Biochemist: The target is a DUF1854 domain-containing protein from Planctomycetota, and the binder is a 75-residue helical miniprotein.
Target sequence: MTQATNGSTGLSLAKVPNVRSENGAWLFELSLDAWGHVQLVDAAGVTYSNINIIPLFPLTAPERGISILDQEFEELLCIDSLSELSEQASGLLKQELKLREFIPVIQRVISVSGKTEPCEWLVETNHGVTSFVLNAEEDVHRVSNQAVNILDANGMRFRVEDLSALDRRSRAFIEWYV
Starting binder: PSEEERKRIRLELFVKDLEYFLKVINSPEANELLEKIKKNPTIETAEEVLEEVVKKIPKKKFEAQLRLFQLALIR

Backbone model:
């Protein structure tokens, strides 16, 4: 029997995983193993276990610029946007990114500059006091009975996790929009 | 998108993240660095600003975010 030479098995020196089709489309599968760790299987059937999913811009653009690293922290691929992926892969990555999501949680609304948009909001968050510009009413929306998301003019996201936990003045500012 | 356009977009995203971080810190040192990157948002300036952040704003609670900035620069 002839010994099979596997040119794709130089894993310690593997510099280009087989994750692209000839047309440039992404060709890989993501899954969770029995321990909840993420696995990637490339187009040649090579499995990379315990991969790391790193949002490069976690503060303002968490779904753009996602680096996928092997267990040695060498980059396997970098995705420009989740929209490039199948629903299966995108859904799995969204779940993993949600666990690492960095969104300032509003604890108090200190002031709002005016009644009409664009207006500047000064807020106390779990990361400190900061301000943002709200461009339009539709950038404030309820995501559950007590939770609200706000998108600022620069694309930064702010969250109220529990409207009932806010003081009355802060709640009044938020509830005016939802 | 071309490779040059992809690099430009990623620089924009990186600068926005770095500006946000510096605004949240809101110290005299952070505000000076914020003005520096806003004035000249190039990869070279971003590298300089990040290097200064590591030196001047060495808080243990920011170590994870600073590591992410460093990873983002190497793409």
């Amino acid at each position: 029997m002839t010994q099979a030479t596997n040119g794709s098995t130089g894993l310690s020196l593997a510099k280009v995983p087989n994750v692209r089709s000839e047309n440039g489309a992404w060709l890989f599968e993501l899954s969770l193993d029995a321990w909840g760790h993420v696995q990637l299987v490339d187009a040649a059937g090579v499995t990379y276990s315990n991969i790391n999913i790193i949002p490069l811009f976690p503060l303002t653009a968490p779904e753009r610029g996602i680096s996928i690293l092997d267990q040695e922290f060498e980059e396997l691929l970098c995705i420009d946007s989740l929209s490039e992926l199948s629903e299966q892969a995108s859904g799995l990555l969204k779940q993993e990114l949600k666990l690492r999501e960095f969104i300032p949680v509003i604890q108090r609304v200190i002031s709002v500059s005016g009644k009409t948009e664009p207006c500047e909001w000064l807020v106390e968050t779990n990361h400190g006091v900061t301000s943002f510009v709200l461009n339009a009413e539709e950038d404030v929306h309820r995501v559950s009975n007590q939770a609200v998301n706000i998108l600022d003019a620069n694309g930064m996201r702010f969250r109220v996790e529990d409207l009932s936990a806010l003081d009355r003045r802060s709640r009044a500012f938020i509830e005016w929009y939802v | 998108p071309s490779e040059e356009e992809r690099k430009r977009i990623r620089l924009e995203l990186f600068v926005k993240d770095l500006e946000y971080f510096l605004k949240v810190i809101n110290s005299p040192e952070a505000n000076e660095l914020l003005e520096k990157i806003k004035k000249n948002p190039t990869i070279e300036t971003a590298e300089e600003v990040l290097e200064e952040v590591v030196k001047k704003i060495p808080k243990k609670k920011f170590e994870a975010q600073l590591r992410l900035f460093q990873l983002a620069l190497i793409r």
How does the starting design sit?

Structural biologist: It lies against the target mainly through its first and fourth helices. On helix 1, binder Arg10, Leu13, Phe14 and Asp17 gather around target Phe57. Asp17 also hydrogen-bonds to target Thr60 and to the backbone of Leu59 and Thr60, while Arg6 forms a salt bridge with target Asp80. Further along, binder Tyr20 rests on target Leu59, Phe102 and Met156, and Val24 meets His127. From helix 4, Gln65 touches target Leu59 and Ala72 touches Leu56. All of this, poses and outcomes alike, is model prediction; no experiment has tested it.

Biochemist: This design is our first reference. Step 1 combines L13Y + V24M + E47K + Q65V: two changes on helix 1, one on helix 3 and one on helix 4. What happens?

Structural biologist: The set is predicted to boost binding greatly, so it becomes the reference. Binder Val24 touched only target His127, whereas Met24 reaches Phe102 and Thr130. Val65 now meets target Phe102 instead of Leu59, and Tyr13 keeps Phe57 but leaves Arg64. Residue 47 has no lasting target contact either way. The longer, nonpolar Met24 probably suits this greasy patch, but the pose also shifts and the four changes aren't separated.

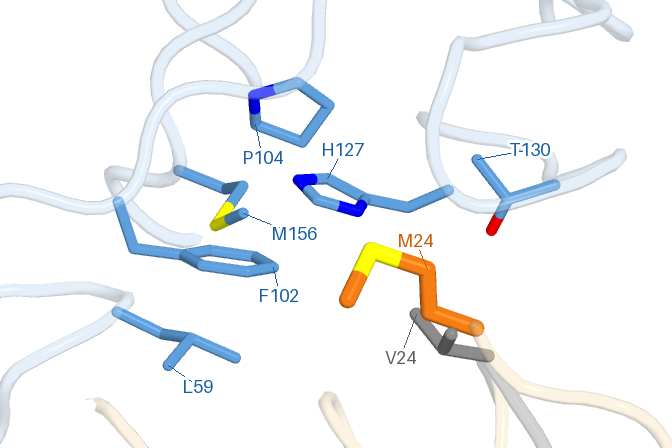
Close-up of V24M, with the old side chain in gray, the new one in orange and target residues, including Phe102, His127 and Thr130, in blue. Only one of the repeated predictions is pictured each time, with dashes for its possible hydrogen bonds; the discussion ignores those that don't recur across predictions.

Biochemist: Step 2 is L68Y + F69L, neighbours on helix 4. What does swapping an aromatic in and another out do?

Structural biologist: Binding is predicted to diminish greatly, and the step 1 design stays the reference. Binder Leu68 sat among target Ile54, Pro55, Pro58 and Arg100. Tyr68 gains a hydrogen bond to Arg100 but leaves Pro58. Phe69 covered target Pro58 and Leu59, and Leu69 holds neither. The smaller side chain may simply not fill that spot, though the pair can't be split here.

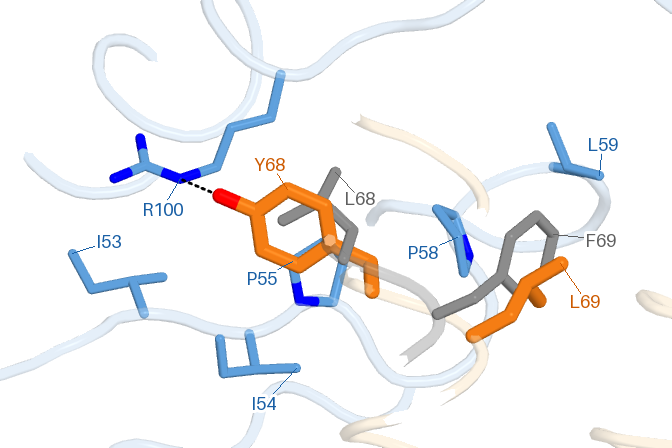
Close-up of L68Y and F69L beside target Ile54, Pro55, Pro58, Leu59 and Arg100.

Biochemist: Step 3 takes the same reference and makes F62W + F69S, the first in the loop before helix 4. The outcome?

Structural biologist: This pair is predicted to diminish binding, and the reference holds. Binder Phe62 touched target Phe102 and His127, while Trp62 has no lasting contact. Ser69 likewise loses Pro58 and Leu59, plausibly because it is small and polar where a large ring had been. A new hydrogen bond from binder Tyr13 to target Arg64 doesn't make up for it.

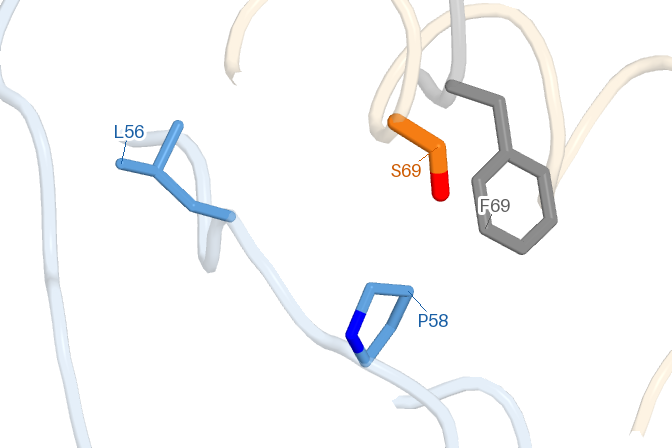
Close-up of F69S near target Leu56 and Pro58, with the old binder laid onto the new pose.

Biochemist: Step 4 is P1N + L68W + L71M + A72L, one change at the very start of the chain and three on helix 4.

Structural biologist: A large predicted drop in binding; the reference is unchanged. Asn1 no longer touches target Gly10, and Met71 gives up Ile54 and Phe73. Trp68 keeps Ile54, Pro55 and Pro58 but not Arg100, and Leu72 still rests on Leu56. The pose moves, and Lys23 on helix 1 loses its hydrogen bond to the backbone of target Ser131. Bulkier side chains at 68 and 72 may push helix 4 out of place, but no single change can be blamed.

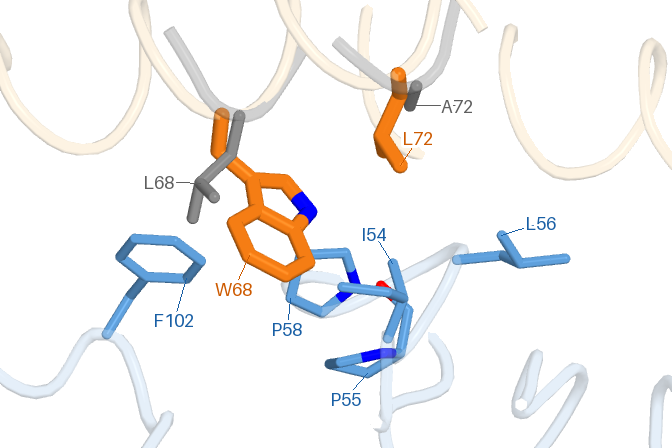
Close-up of L68W and A72L near target Ile54, Pro55, Leu56, Pro58 and Phe102, with the old binder laid onto the new pose.

Biochemist: In step 5 the reference takes Y20Q + K23Y on helix 1, V65N on helix 4 and R75Q at the chain's end.

Structural biologist: Together they are predicted to diminish binding greatly, so nothing is carried forward. Binder Tyr20 spanned target Leu59, Thr60, Asn154 and Met156 and hydrogen-bonded to Asp152; Gln20 keeps only Leu59 and Thr60. Tyr23 lacks the hydrogen bond to the backbone of Ser131, Asn65 loses Phe102, and Gln75 loses its hydrogen bond to the backbone of Phe73. Losing the aromatic ring at 20 probably matters, among several losses.

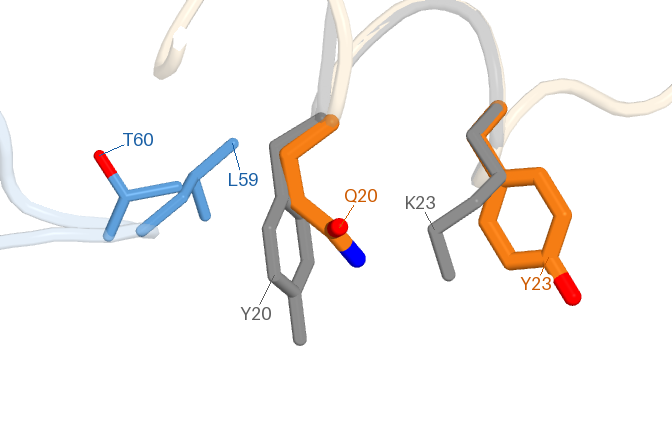
Close-up of Y20Q and K23Y near target Leu59 and Thr60, with the old binder laid onto the new pose.

Biochemist: Step 6 is R10N + L71T, one change on each of the two contacting helices.

Structural biologist: Predicted binding falls sharply, and the reference stays. The model can no longer place the binder reliably, so the new contacts can't be read. In the reference, Arg10 touches target Leu11 and Leu56 and forms a salt bridge with Glu75, while Leu71 rests on Ile54 and Phe73. Uncharged Asn10 cannot form that salt bridge, which may be part of the cause.

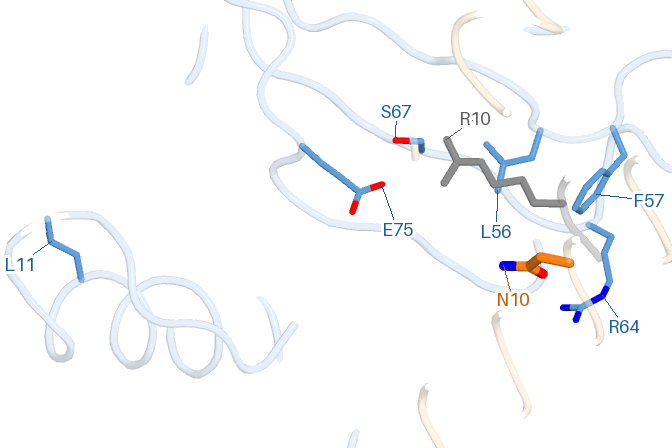
Close-up of R10N with target Leu11, Leu56, Phe57 and Glu75 among the residues drawn.

Biochemist: Step 7 puts an aromatic at the same position: R10Y + Y13H + L68F + L71R.

Structural biologist: The combination is predicted to diminish binding, so the reference remains. Tyr10 finds a new site, touching target Phe57 and Cys78 and hydrogen-bonding to Asp80, but the salt bridge with Glu75 is gone. His13 still meets Phe57, Phe68 loses Arg100, and Arg71 keeps Ile54 but not Phe73. A charged side chain at 71 probably fits poorly beside those nonpolar residues. The pose also shifts, and Tyr20 loses its hydrogen bond to Asp152.

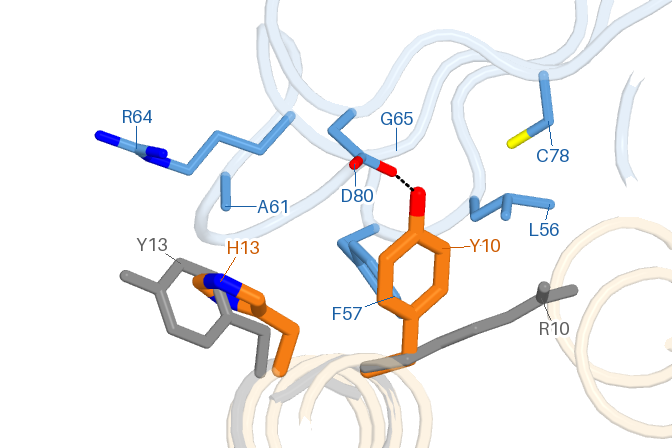
Close-up of R10Y and Y13H near target Leu56, Phe57, Cys78 and Asp80, with the old binder laid onto the new pose.

Biochemist: Step 8 is Y20K + F62Y + F69L + L71M, again on the step 1 design.

Structural biologist: Binding is predicted to diminish greatly; no change of reference. Lys20 hydrogen-bonds to the backbone of target Leu59 but loses Asp152, Asn154 and Met156. Tyr62 has no lasting contact, Leu69 only grazes Pro58, and Met71 keeps both of its partners. A flexible lysine probably can't replace the broad face of Tyr20, though the other changes also cost contacts.

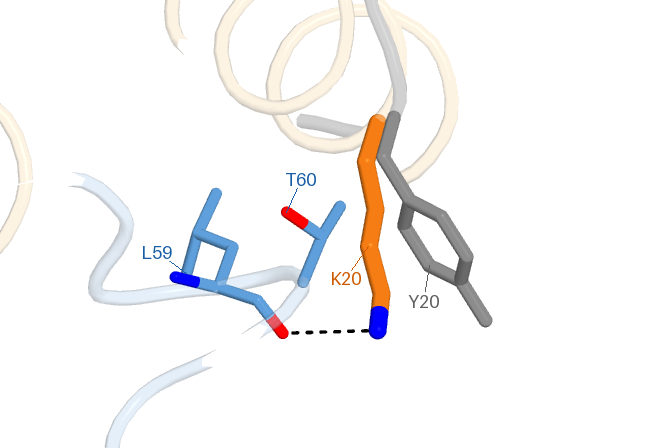
Close-up of Y20K near target Leu59 and Thr60, with the old binder laid onto the new pose.

Biochemist: Step 9 trims two side chains, L68V + R75A.

Structural biologist: The pair is predicted to cut binding heavily, and the reference is kept. Val68 still meets target Pro55 and Pro58 but not Ile54 or Arg100. Ala75 merely brushes its surroundings, without Arg75's hydrogen bond to the backbone of Phe73. Both new side chains are probably too short to reach the old partners.

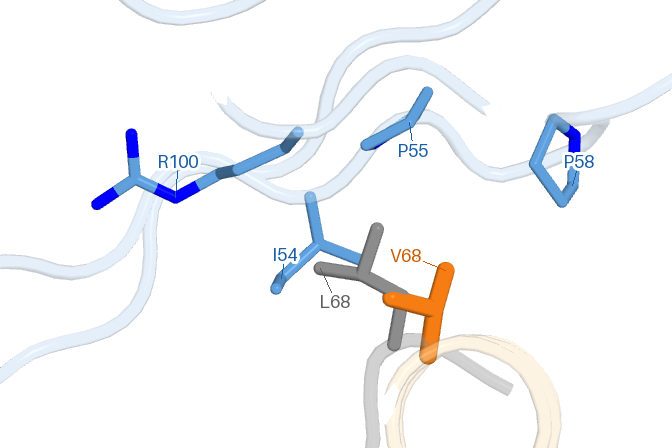
Close-up of L68V near target Ile54, Pro55, Pro58 and Arg100.

Biochemist: Step 10 is I9S + F62V, on helix 1 and in the loop before helix 4.

Structural biologist: A severe loss of binding is predicted, so the reference stands. The binder has no reliable placement here. Before the change, Ile9 touched target Leu11, and Phe62 touched Phe102 and His127. Both replacements are smaller, which may weaken the nonpolar contacts at two places at once.

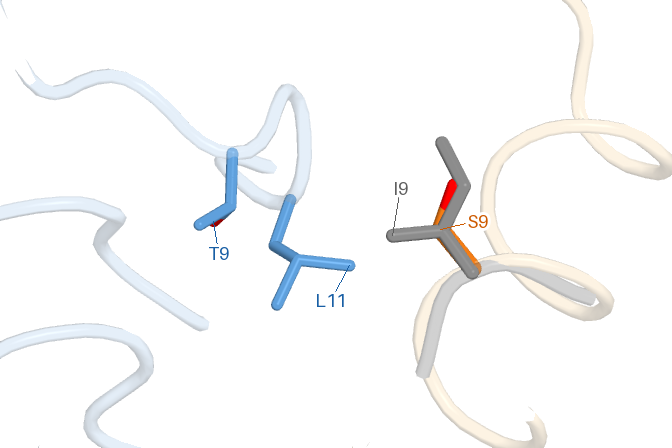
Close-up of I9S near target Thr9 and Leu11, with the variant laid onto the earlier design's pose.

Biochemist: Step 11 makes D17E + M24S on helix 1 and L68F + F69D on helix 4.

Structural biologist: These four are predicted to diminish binding greatly, leaving the reference as it was. Again the model settles on no dependable pose. At stake were Asp17's hydrogen bonds around target Leu59 and Thr60, Met24's contacts with Phe102 and Thr130, and the helix 4 pair over Ile54 to Leu59. A negative charge at 69, facing Pro58 and Leu59, is a likely contributor but not an isolated one.

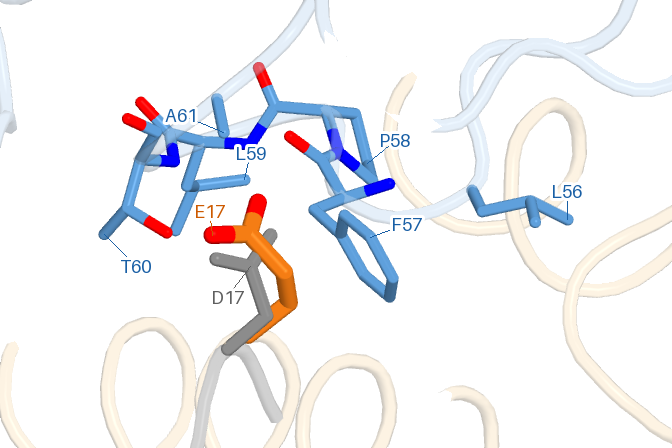
Close-up of D17E near target Phe57, Leu59 and Thr60, with the variant laid onto the earlier design's pose.

Biochemist: Step 12 is R10M + F62S + V65I + L71M. Three of these are nonpolar replacements.

Structural biologist: Predicted binding drops by a large margin, and the reference is retained. Met10 touches target Leu11 and Phe57 but, being uncharged, cannot keep the salt bridge with Glu75, which may hurt. Ser62 loses Phe102 and His127. Ile65 moves to Pro58 and Leu59, while Met71 holds Ile54 and Phe73. Lys23's hydrogen bond to the backbone of Ser131 goes as well.

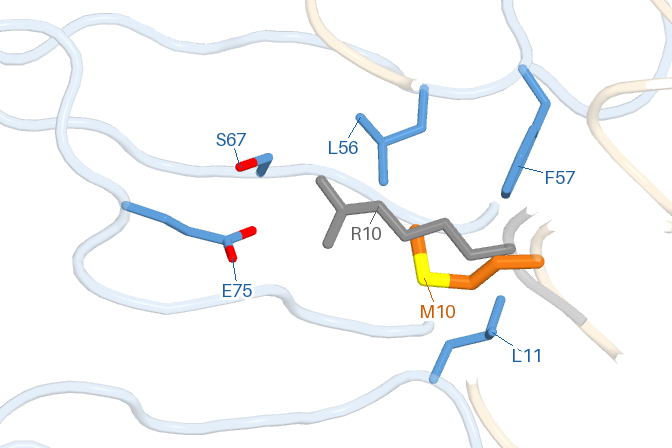
Close-up of R10M near target Leu11, Leu56, Phe57 and Glu75.

Biochemist: Step 13 pairs D17E, this time without the helix 4 changes, with R75Y.

Structural biologist: The prediction is a strong reduction in binding; the reference doesn't move. Glu17 actually keeps the hydrogen bonds to target Leu59 and Thr60. Tyr75, however, loses both Glu75 and the backbone of Phe73, and the pose shifts, taking Ile9 off Leu11. The loss of Arg75's charge beside Glu75 is the clearer suspect, but the longer acid at 17 isn't cleared.

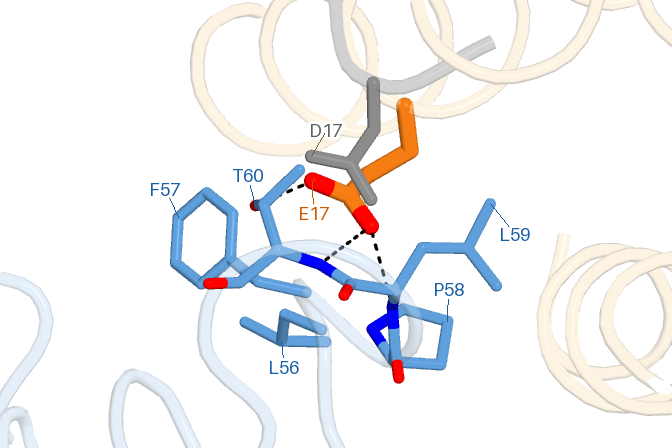
Close-up of D17E near target Phe57, Pro58, Leu59 and Thr60, with the old binder laid onto the new pose.

Biochemist: Step 14 is R6F + D17V on helix 1 and L68N + L71A on helix 4.

Structural biologist: Binding is predicted to diminish greatly, and the step 1 design is still the reference. No trustworthy pose emerges. Arg6 had touched target Leu11 and Leu13 and hydrogen-bonded to the backbone of Gly10. Val17 cannot make Asp17's side-chain hydrogen bonds, a probable cost, but the two helix 4 changes are mixed in.

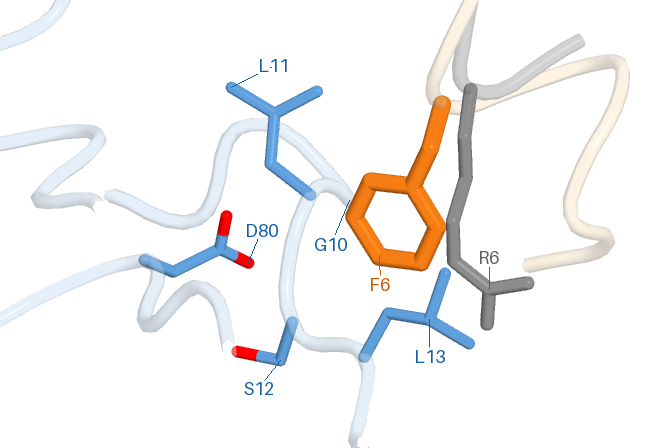
Close-up of R6F near target Gly10, Leu11, Leu13 and Asp80, with the variant laid onto the earlier design's pose.

Biochemist: Step 15 is conservative: I25V on helix 1 and K61R in the loop before helix 4.

Structural biologist: This pair is predicted to boost binding, so it is carried forward as the new reference. Residue 25 has no lasting target contact before or after. Lys61 hydrogen-bonded to the backbone of target Asn126, and Arg61 does so to that of His127. Tyr13 gains Ala61, while Met24 loses Thr130. The positive charge at 61 is preserved, but these modest shifts don't really explain the gain.

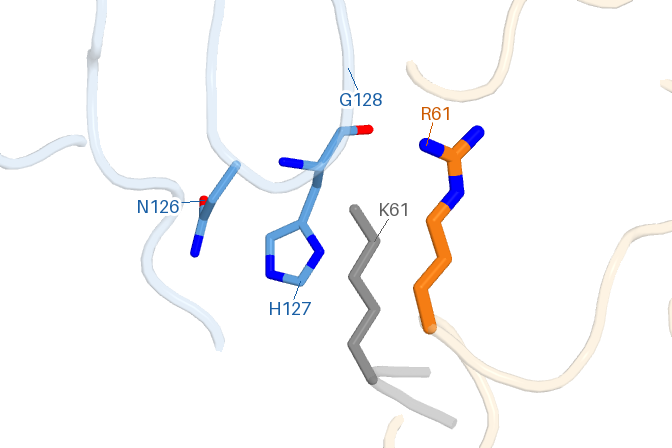
Close-up of K61R near target Asn126, His127 and Gly128.

Biochemist: Step 16 returns to L68Y + F69L, now on the step 15 reference. Does the new background matter?

Structural biologist: Not to the verdict: a large predicted loss of binding, as in step 2, and the reference stays. Tyr68 again hydrogen-bonds to target Arg100, and now touches Phe102 too, but gives up Pro58. Leu69 again has no lasting contact. The missing ring at 69 may outweigh what the tyrosine gains.

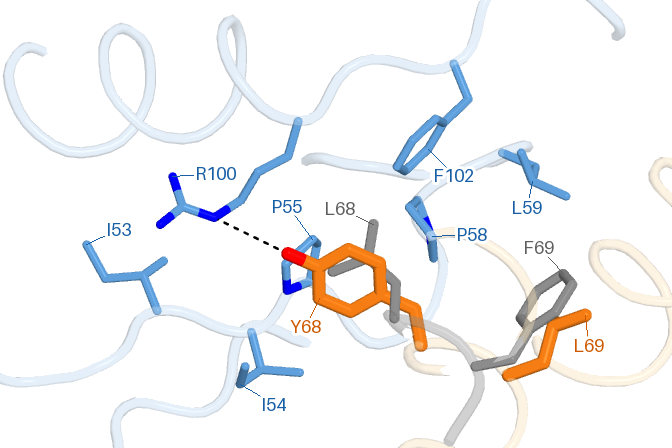
Close-up of L68Y and F69L near target Ile54, Pro55, Pro58, Arg100 and Phe102.

Biochemist: Step 17 is R10K + M24F on helix 1 with F69I + A72E on helix 4.

Structural biologist: The set is predicted to diminish binding greatly and is dropped. Phe24 gains contacts, touching target Phe102, Pro104, His127 and Thr130. Elsewhere, Lys10 keeps its charge yet loses the salt bridge with Glu75, Ile69 loses Pro58 and Leu59, and Glu72 only skims Leu56. A charged residue at 72 is probably unwelcome against that leucine, and the gains at 24 don't rescue the set.

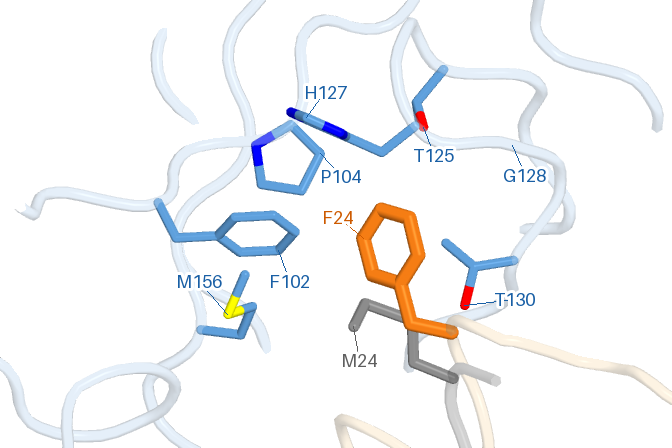
Close-up of M24F near target Phe102, Pro104, His127 and Thr130.

Biochemist: Step 18 is K36F on helix 2 plus F69L.

Structural biologist: Binding is predicted to diminish greatly, and the step 15 design remains the reference. Residue 36 has no lasting target contact in either form, so this is the nearest thing to a test of F69L alone. Leu69 just grazes target Pro58, and neighbouring Leu68 loses Ile54 and Pro55. The smaller, non-aromatic side chain is the likeliest cause, although an indirect effect of Phe36 can't be excluded.

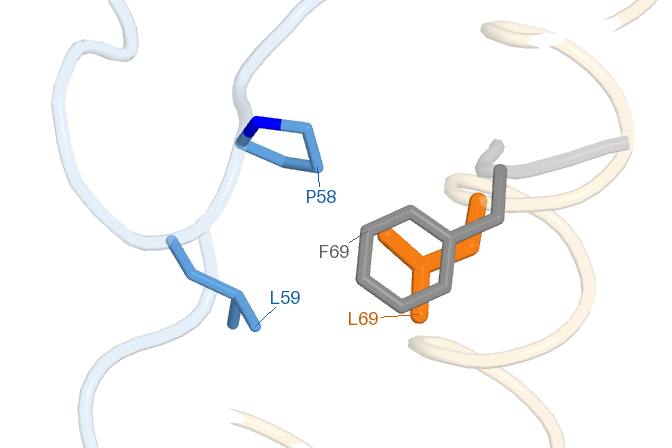
Close-up of F69L near target Pro58 and Leu59.

Biochemist: So which design comes out on top?

Structural biologist: The step 15 design, which carries L13Y, V24M, I25V, E47K, K61R and Q65V. It is predicted to bind far better than the start, with a confidently modelled interface.
Final binder: PSEEERKRIRLEYFVKDLEYFLKMVNSPEANELLEKIKKNPTIETAKEVLEEVVKKIPKKRFEAVLRLFQLALIR

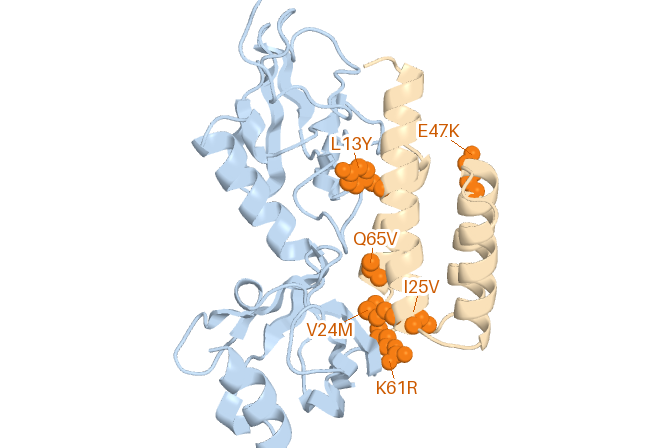
The whole final complex, with the target in pale blue, the binder in pale orange and the side chains that differ from the start as orange spheres.

Biochemist: What does this target want from a binder?

Structural biologist: The predictions favor two helices laid over a largely nonpolar surface, with polar anchors at a few points. On helix 4, position 69 wants a phenylalanine over target Pro58 and Leu59; leucine, isoleucine, serine and aspartate all come with losses, and step 18 points most directly at this residue. Leucine looks best at 68 and 71, against Ile54 and its neighbours. Larger, smaller and polar replacements at 68 all sit in losing sets, but always in company. At 72, keep the small alanine.

On helix 1, Tyr20 offers both a ring and a hydrogen bond to target Asp152, which neither glutamine nor lysine reproduces. Arg10 pairs with Glu75, and every substitute loses that salt bridge. Asp17 serves Leu59 and Thr60; glutamate can keep those hydrogen bonds, yet appears only in losing sets. Methionine at 24 arrives with the large first gain, though its share is unknown.

At the edges, the predictions favor arginine at 75, by target Glu75 and the backbone of Phe73, an aromatic phenylalanine at 62, and a positive charge at 61. What to avoid is shrinking the nonpolar contacts, placing charge against them, or trading away the salt bridge and hydrogen bonds. Most changes were tried in groups, so beyond position 69 these are leanings, not rules.